The target is a phage tail protein from Micromonospora, possibly a single domain of it: MATLTLTKLWINHAGTGAAIAAQSAPGRTRTITTPGQVQTYAAGTRRPIAAGTRDDTYTFTLRLITTAQLDTLTSWIGQPVQIRNDRGLLLHATYFAIDTADIRGEHRYDATITAHTIGPPDEPALVL

The starting binder is a nanobody: QVQLVESGGGLVQAGGSLTLSCVASGRTSSLKFMGWFRQAPGKEREFVAAILGRHSGTNYADSVKGRFTISRDDAKNTVYLQMNSLKPEETAVYYCAARGTLRISRDPDGFDYWGQGTQVTVSS

Backbone model:
């Protein structure tokens, strides 16, 4: 049986405290990567090297948000936000783009966002 | 299929104000996101401000927040940039840009249509 669970996200602007709450699609994805490569040295020894900063992202789709909510999310591009979900996740993050879809001309939108976590003090380091 | 024409540039004293206009023509119903970029001599084009195509969602570069206001008049297919408290370092060619897709972003590579630019010069 395919199940579609009601899921919820809260996003607030870190500076103003203004908040959006919306239902999210069930396909919310947390991705943690460290860019890197394996180097081969003259003696044939292979070692990993990290090629950048840890990238910890959370991708989600907000369902059927209002025009006012979309306007608010647009104003927050590039700014710090806090993101909470219904499973106890709390992220301090920023996002740089919103992918939107109009829902049947009803002035409602689905909005897909990939948020990038930003560092301390409020996000503990993940040990993986 | 979409043309953007800027106007309102010119010379202004530091601390002064200017309003830029961008008139869109052609298949304007496809435009979802419009904005302003600027390019000073010897520098890369930088984001200034943008507005959603049918509504009032806006985003501003940090350097202009509180001084610049973007707005639109849908009946005239026109986007305005009110620039107050202008500084000499804001001397640049200002470009209007528009995007027909539903991706909302500040990256210039994501904009499909560009105007010819209008010069703004802020004297000290």
């Amino acid at each position: 049986m395919a199940t579609l669970t009601l899921t919820k996200l809260w996003i607030n602007h870190a500076g103003t405290g203004a908040a959006i709450a919306a239902q999210s699609a069930p396909g919310r994805t947390r991705t943690i990567t460290t860019p890197g490569q394996v180097q081969t040295y003259a003696a044939g020894t292979r070692r990993p090297i990290a090629a950048g900063t840890r990238d910890d992202t959370y991708t989600f789709t907000l369902r059927l948000i209002t025009t006012a909510q979309l306007d608010t999310l647009t104003s927050w591009i590039g700014q710090p936000v806090q993101i909470r979900n219904d499973r106890g996740l709390l992220l301090h993050a920023t996002y740089f783009a919103i992918d939107t879809a109009d829902i049947r001309g009803e002035h409602r939108y689905d909005a897909t966002i990939t948020a990038h976590t930003i560092g301390p003090p409020d996000e503990p380091a993940l040990v993986l | 299929q979409v043309q953007l024409v800027e106007s309102g540039g010119g010379l202004v004293q530091a601390g002064g104000s200017l309003t830029l206009s961008c008139v869109a023509s052609g298949r304007t119903s496809s435009l979802k996101f419009m904005g302003w970029f600027r390019q000073a001599p010897g520098k890369e084009r930088e984001f200034v401000a943008a507005i959603l195509g049918r509504h009032s969602g806006t985003n501003y570069a940090d350097s202009v927040k509180g001084r610049f206001t973007i707005s639109r008049d849908d009946a005239k297919n026109t986007v305005y940039l009110q620039m107050n408290s202008l500084k000499p370092e804001e001397t640049a060619v200002y470009y209007c840009a528009a995007r027909g897709t539903l991706r909302i972003s500040r990256d210039p590579d994501g904009f499909d249509y560009w105007g010819q630019g209008t010069q703004v010069t802020v004297s000290s």

The site spans a helical stretch of the target (Thr67 to Trp76), the loop after it (Ile77 to Gln79), and a strand (Ala97 to Asp102) preceded by Phe96. The binder's CDR2 loop faces the helix, while its CDR3 runs along the strand. Residues are numbered sequentially along each chain, without an antibody numbering scheme. All structures and binding effects here are computed, not measured. Each step alters the binder and is compared with the reference, the best design so far.

Is the combination H55S, S56K and R106I likely to strengthen binding? Yes, likely, and it becomes the reference. In CDR2, His55 gives up the target's Thr67 and Tyr109, and Ser55 hydrogen-bonds to Asp71 instead. Lys56 still bonds to Asp71, through its backbone. In CDR3, Ile106 keeps the contact Arg106 makes with the target's Ile77, but not its hydrogen bond. Elsewhere, binder Lys65 gains a bond to Gln79 and Leu52 leaves Leu70. A hydroxyl beside an acid and a hydrophobe beside a hydrophobe are plausible matches, but no single change can take the credit.

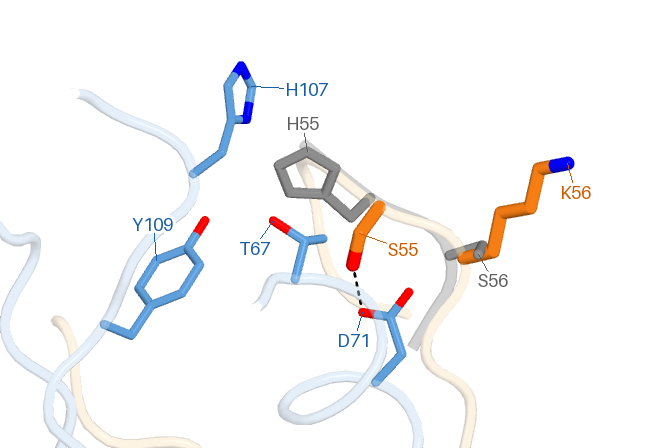
H55S and S56K near target Thr67, Asp71, His107 and Tyr109, with old side chains gray, new ones orange and target residues blue. In every panel, a dashed line is a polar contact in that particular model; the discussion ignores those that don't recur across predictions.

Do G57R and I104L cost us anything in binding to the target? Yes, a large loss is predicted, with no reliable placement of the binder. In the reference, Gly57 bonds through its backbone to the target's Asp71, and Ile104 nestles among Leu70, Thr74, Ile77, Ile98 and Thr100. Arginine may crowd the helix, or leucine's different branching may fit this patch poorly.

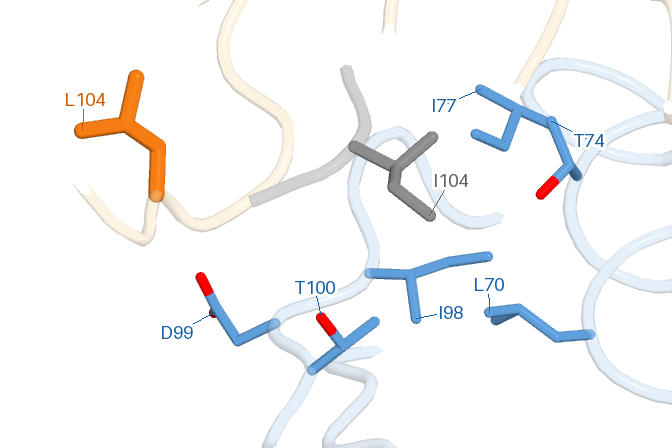
I104L laid onto the earlier design's pose, with target Leu70, Thr74, Ile77, Ile98, Asp99 and Thr100.

Is binding gained or reduced with R103G? Greatly reduced, in the prediction, which yields no trustworthy complex. The binder's Arg103 lies against the target's Ala97 and forms a salt bridge with Asp99. Glycine offers neither surface nor charge, and its flexibility may also loosen CDR3.

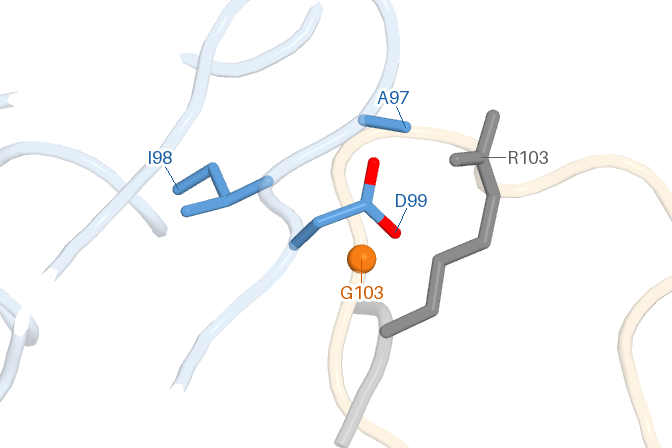
R103G laid onto the earlier design's pose, with target Ala97, Ile98 and Asp99.

Would R54A, G57K and T58H hurt how this binder sticks to the target? Yes, they are predicted to hurt badly, leaving its position uncertain. In the reference, Arg54 forms a salt bridge with the target's Asp102, Gly57 bonds to Asp71, and Thr58 pairs its backbone with that of Ser75. Alanine cannot keep the salt bridge, and a long side chain at 57 may again lack room, though neither effect is isolated.

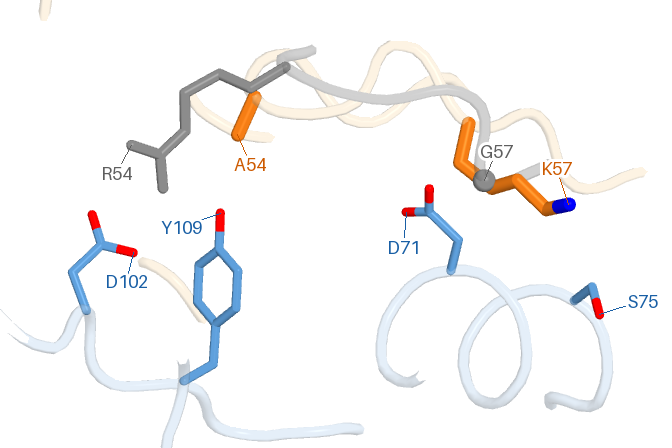
G57K and R54A with target Asp71, Ser75, Asp102 and Tyr109.

Might you tell me whether I104V makes this a weaker binder? Yes, it is predicted to be weaker. Val104 keeps the backbone bond to the target's Ile98 and still touches Thr74 and Ile77, but loses the side-chain contacts with Leu70, Ile98 and Thr100. Binder Lys65 also lets go of Gln79. One carbon shorter than isoleucine, valine seems to underfill the patch.

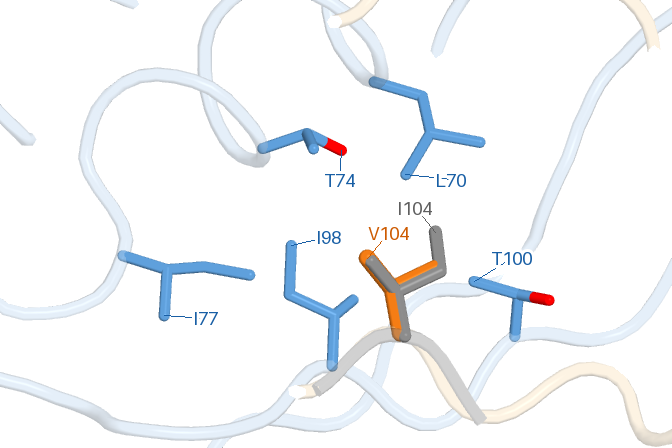
I104V with target Leu70, Thr74, Ile77, Ile98 and Thr100.

Are S55R and N59I likely to strengthen binding? No, they probably weaken it greatly, and no dependable pose emerges. The reference's Ser55 bonds to the target's Asp71, while Asn59 bonds to the backbone of Thr74, Ser75 and Ile77. Isoleucine has no polar group to replace that amide, and arginine may be hard to accommodate at 55. Either could be responsible.

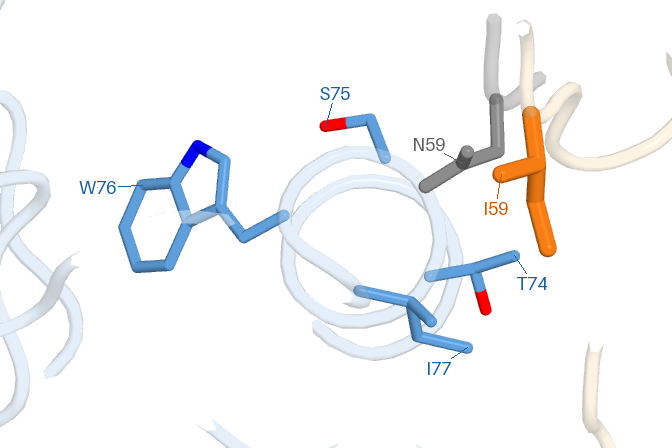
N59I with target Thr74, Ser75, Trp76 and Ile77.

Does T58D cost us anything in binding? No, it is predicted to gain binding, and this design is the new reference. Asp58 makes the same backbone-to-backbone bond with the target's Ser75 as Thr58 does. The contacts do not explain the gain.

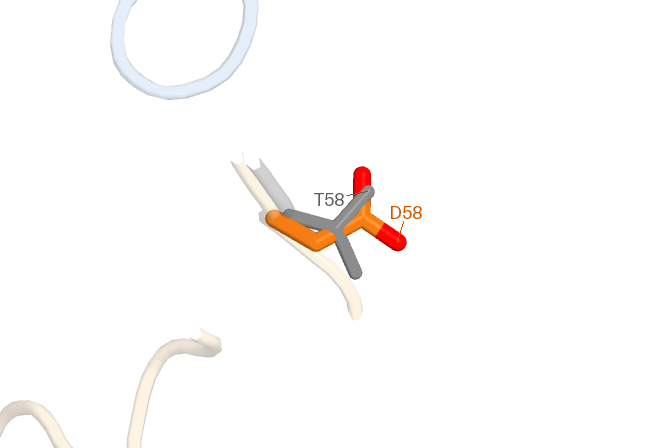
T58D, with no target residue close enough to be drawn.

Is binding gained or reduced with K32L, S55L and L102R? Sharply reduced, according to the model, which cannot settle on a complex. In the reference, Lys32 in CDR1 has no steady partner, Ser55 bonds to the target's Asp71, and Leu102 rests against Thr100 while bonding to it through the backbone. Leucine at 55 removes a hydroxyl, and arginine at 102 puts charge in place of a nonpolar contact, but their effects are entangled here.

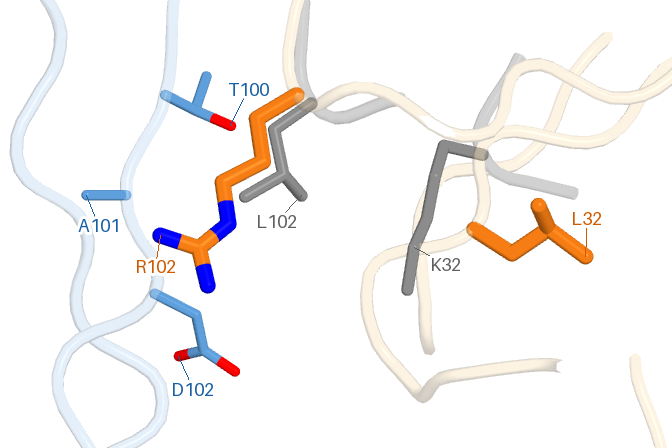
L102R and K32L with target Thr100, Ala101 and Asp102.

Would S105T hurt how the binder sticks? Yes, it is predicted to hurt severely, and the binder's placement becomes doubtful. Ser105 in CDR3 bonds to the backbone of the target's Phe96 and touches Ala97. Threonine keeps the hydroxyl, so the old contacts give no clear reason. Its extra methyl may sit awkwardly in this version of the loop.

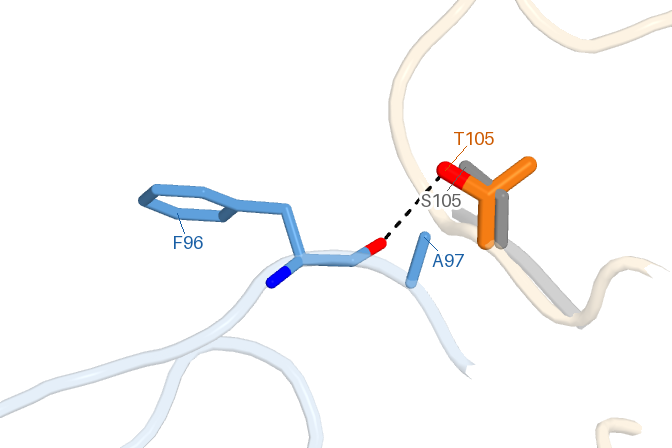
S105T with target Phe96 and Ala97.

I wonder, does S55L by itself make a weaker binder? Yes, a far weaker one is expected, again without a credible pose. Leucine cannot replace the bond from Ser55 to the target's Asp71, and probably puts a greasy group beside that acid. This change could alone account for the earlier loss alongside K32L and L102R, so their effects remain unknown.

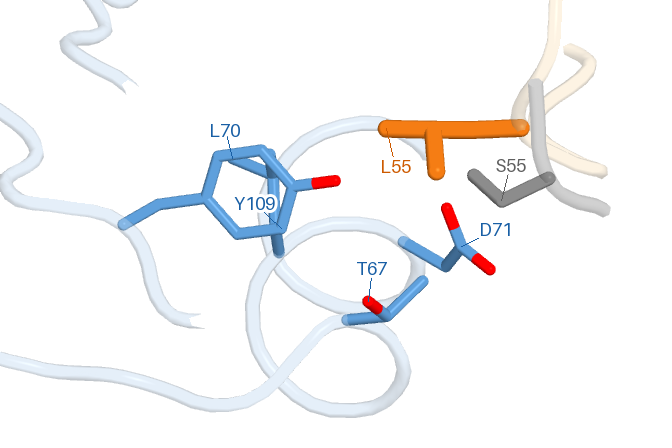
S55L with target Thr67, Leu70, Asp71 and Tyr109.

Are R99V and S105T together likely to strengthen binding? Yes, likely, and both pass into the reference. Binder position 99 in CDR3 has no steady target contact as either arginine or valine. Thr105 keeps serine's contacts with the target's Phe96 and Ala97. Binder Lys32 gains a salt bridge with Asp102, while Lys56 loses its bond to Asp71. Since S105T alone fares so poorly, R99V makes the difference, perhaps by reshaping the loop. Whether valine would help without threonine is untested.

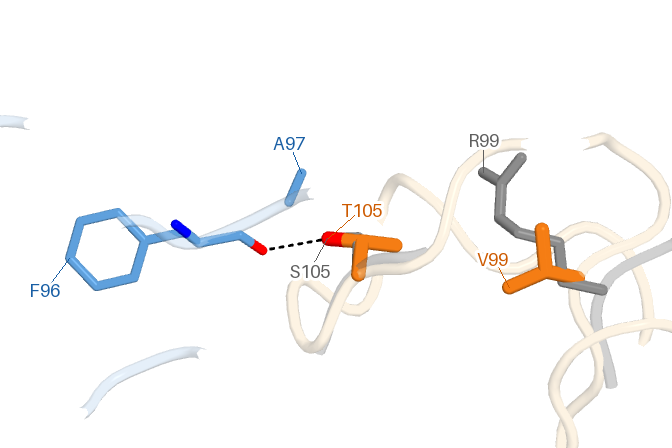
S105T and R99V with target Phe96 and Ala97.

Do F33L, D58N and I104F cost us anything in binding? Yes, the predicted loss is large. Leu33 in CDR1 loses the contact Phe33 has with the target's Thr74, and Asn58 only grazes Ser75, where Asp58 has a backbone bond. Phe104 keeps Leu70, Thr100 and the backbone bond to Ile98, but leaves Thr74 and Ile77. Binder Leu52 now touches Asp71, while the links from Lys32 to Asp102 and from Asp62 to Gln79 disappear. The grip around Thr74 seems to loosen, though the blame cannot be divided.

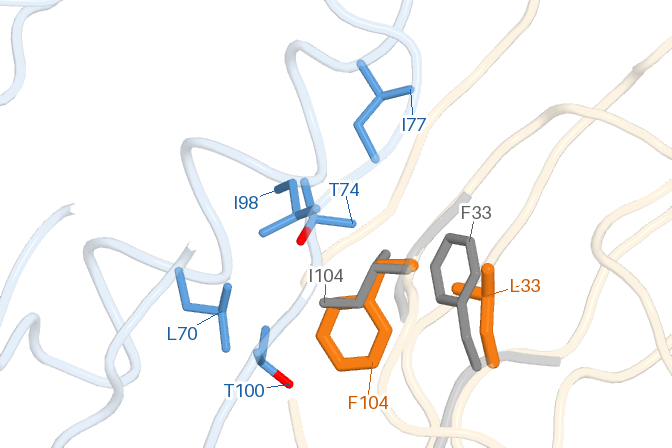
I104F and F33L with target Leu70, Thr74, Ile77, Ile98 and Thr100.

Is binding gained or reduced with L52I and S55R? Much reduced, by prediction, with no convincing arrangement of the two proteins. The reference's Leu52 leans on the target's Thr74, and Ser55 bonds to Asp71. Both designs containing Arg55 do badly, hinting that opposite charge is not enough to suit Asp71, but each carries another change. Here isoleucine's branch near the backbone could also disturb CDR2.

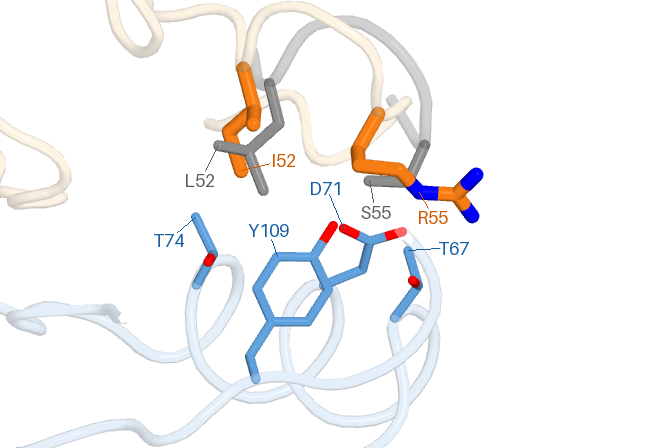
S55R and L52I with target Thr67, Asp71, Thr74 and Tyr109.

Would I106L hurt how the binder sticks? Yes, it is predicted to hurt greatly, and the pose becomes unreliable. Ile106 sits against the target's Ile77. Leucine is similarly hydrophobic, so shape may matter, yet the starting design manages with arginine here. The contacts leave the size of the loss unexplained.

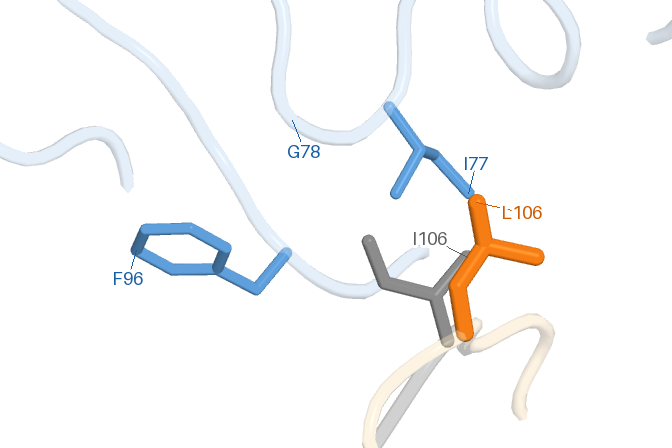
I106L with target Ile77, Gly78 and Phe96.

Could you tell me whether T105A makes this a weaker binder? Yes, much weaker in the model. Ala105 still touches the target's Ala97 but loses the hydrogen bond to Phe96's backbone. Binder Asp62 also releases Gln79, and regained contacts from Leu52 to Leu70 and Lys56 to Asp71 do not compensate. The hydroxyl appears important, although S105T alone shows that having one is not sufficient.

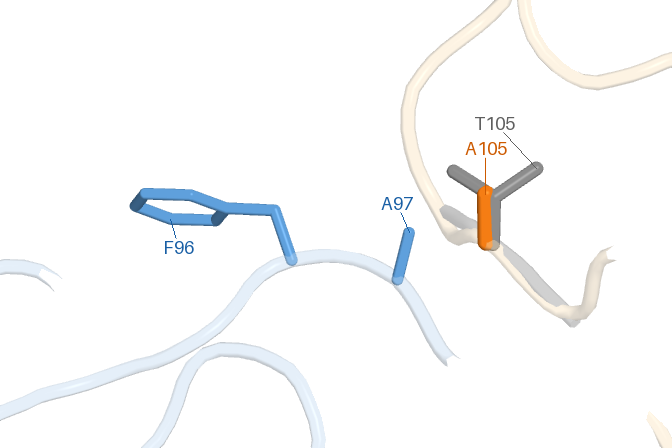
T105A with target Phe96 and Ala97.

The best design carries H55S, S56K, T58D, R99V, S105T and R106I. It is predicted to bind far better than the start, with a confidently modelled interface: QVQLVESGGGLVQAGGSLTLSCVASGRTSSLKFMGWFRQAPGKEREFVAAILGRSKGDNYADSVKGRFTISRDDAKNTVYLQMNSLKPEETAVYYCAAVGTLRITIDPDGFDYWGQGTQVTVSS

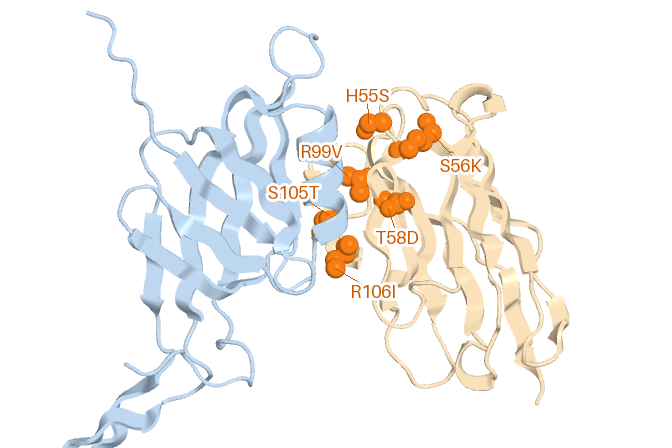
The final complex, with the target pale blue, the binder pale orange and side chains that differ from the start as orange spheres.

Along the target's strand, the predictions favor a CDR3 that pairs its backbone with Ile98 and Thr100 through binder residues 104 and 102. They favor Arg103 opposite Asp99, Ile104 filling the patch around Leu70, Thr74 and Ile77, a hydroxyl at 105 for Phe96's backbone, and Ile106 against Ile77. Threonine at 105 is favored only in the company of Val99.

Along the target's helix, they favor small polar Ser55 and Gly57 at Asp71, with Asp58 and Asn59 bonding to the backbone around Ser75. In the best model, binder Phe33 and Leu52 cover Thr74, Lys32 pairs with Asp102, and framework residues Asp62 and Lys65 reach Gln79.

The predictions argue against leucine at binder positions 55 or 106, glycine at 103, valine at 104 and alanine at 105. Long basic side chains at 55 or 57, and leucine or phenylalanine at 104, also look unfavorable, though they appear only alongside other changes. Even a conservative substitution can carry a large predicted cost at this site.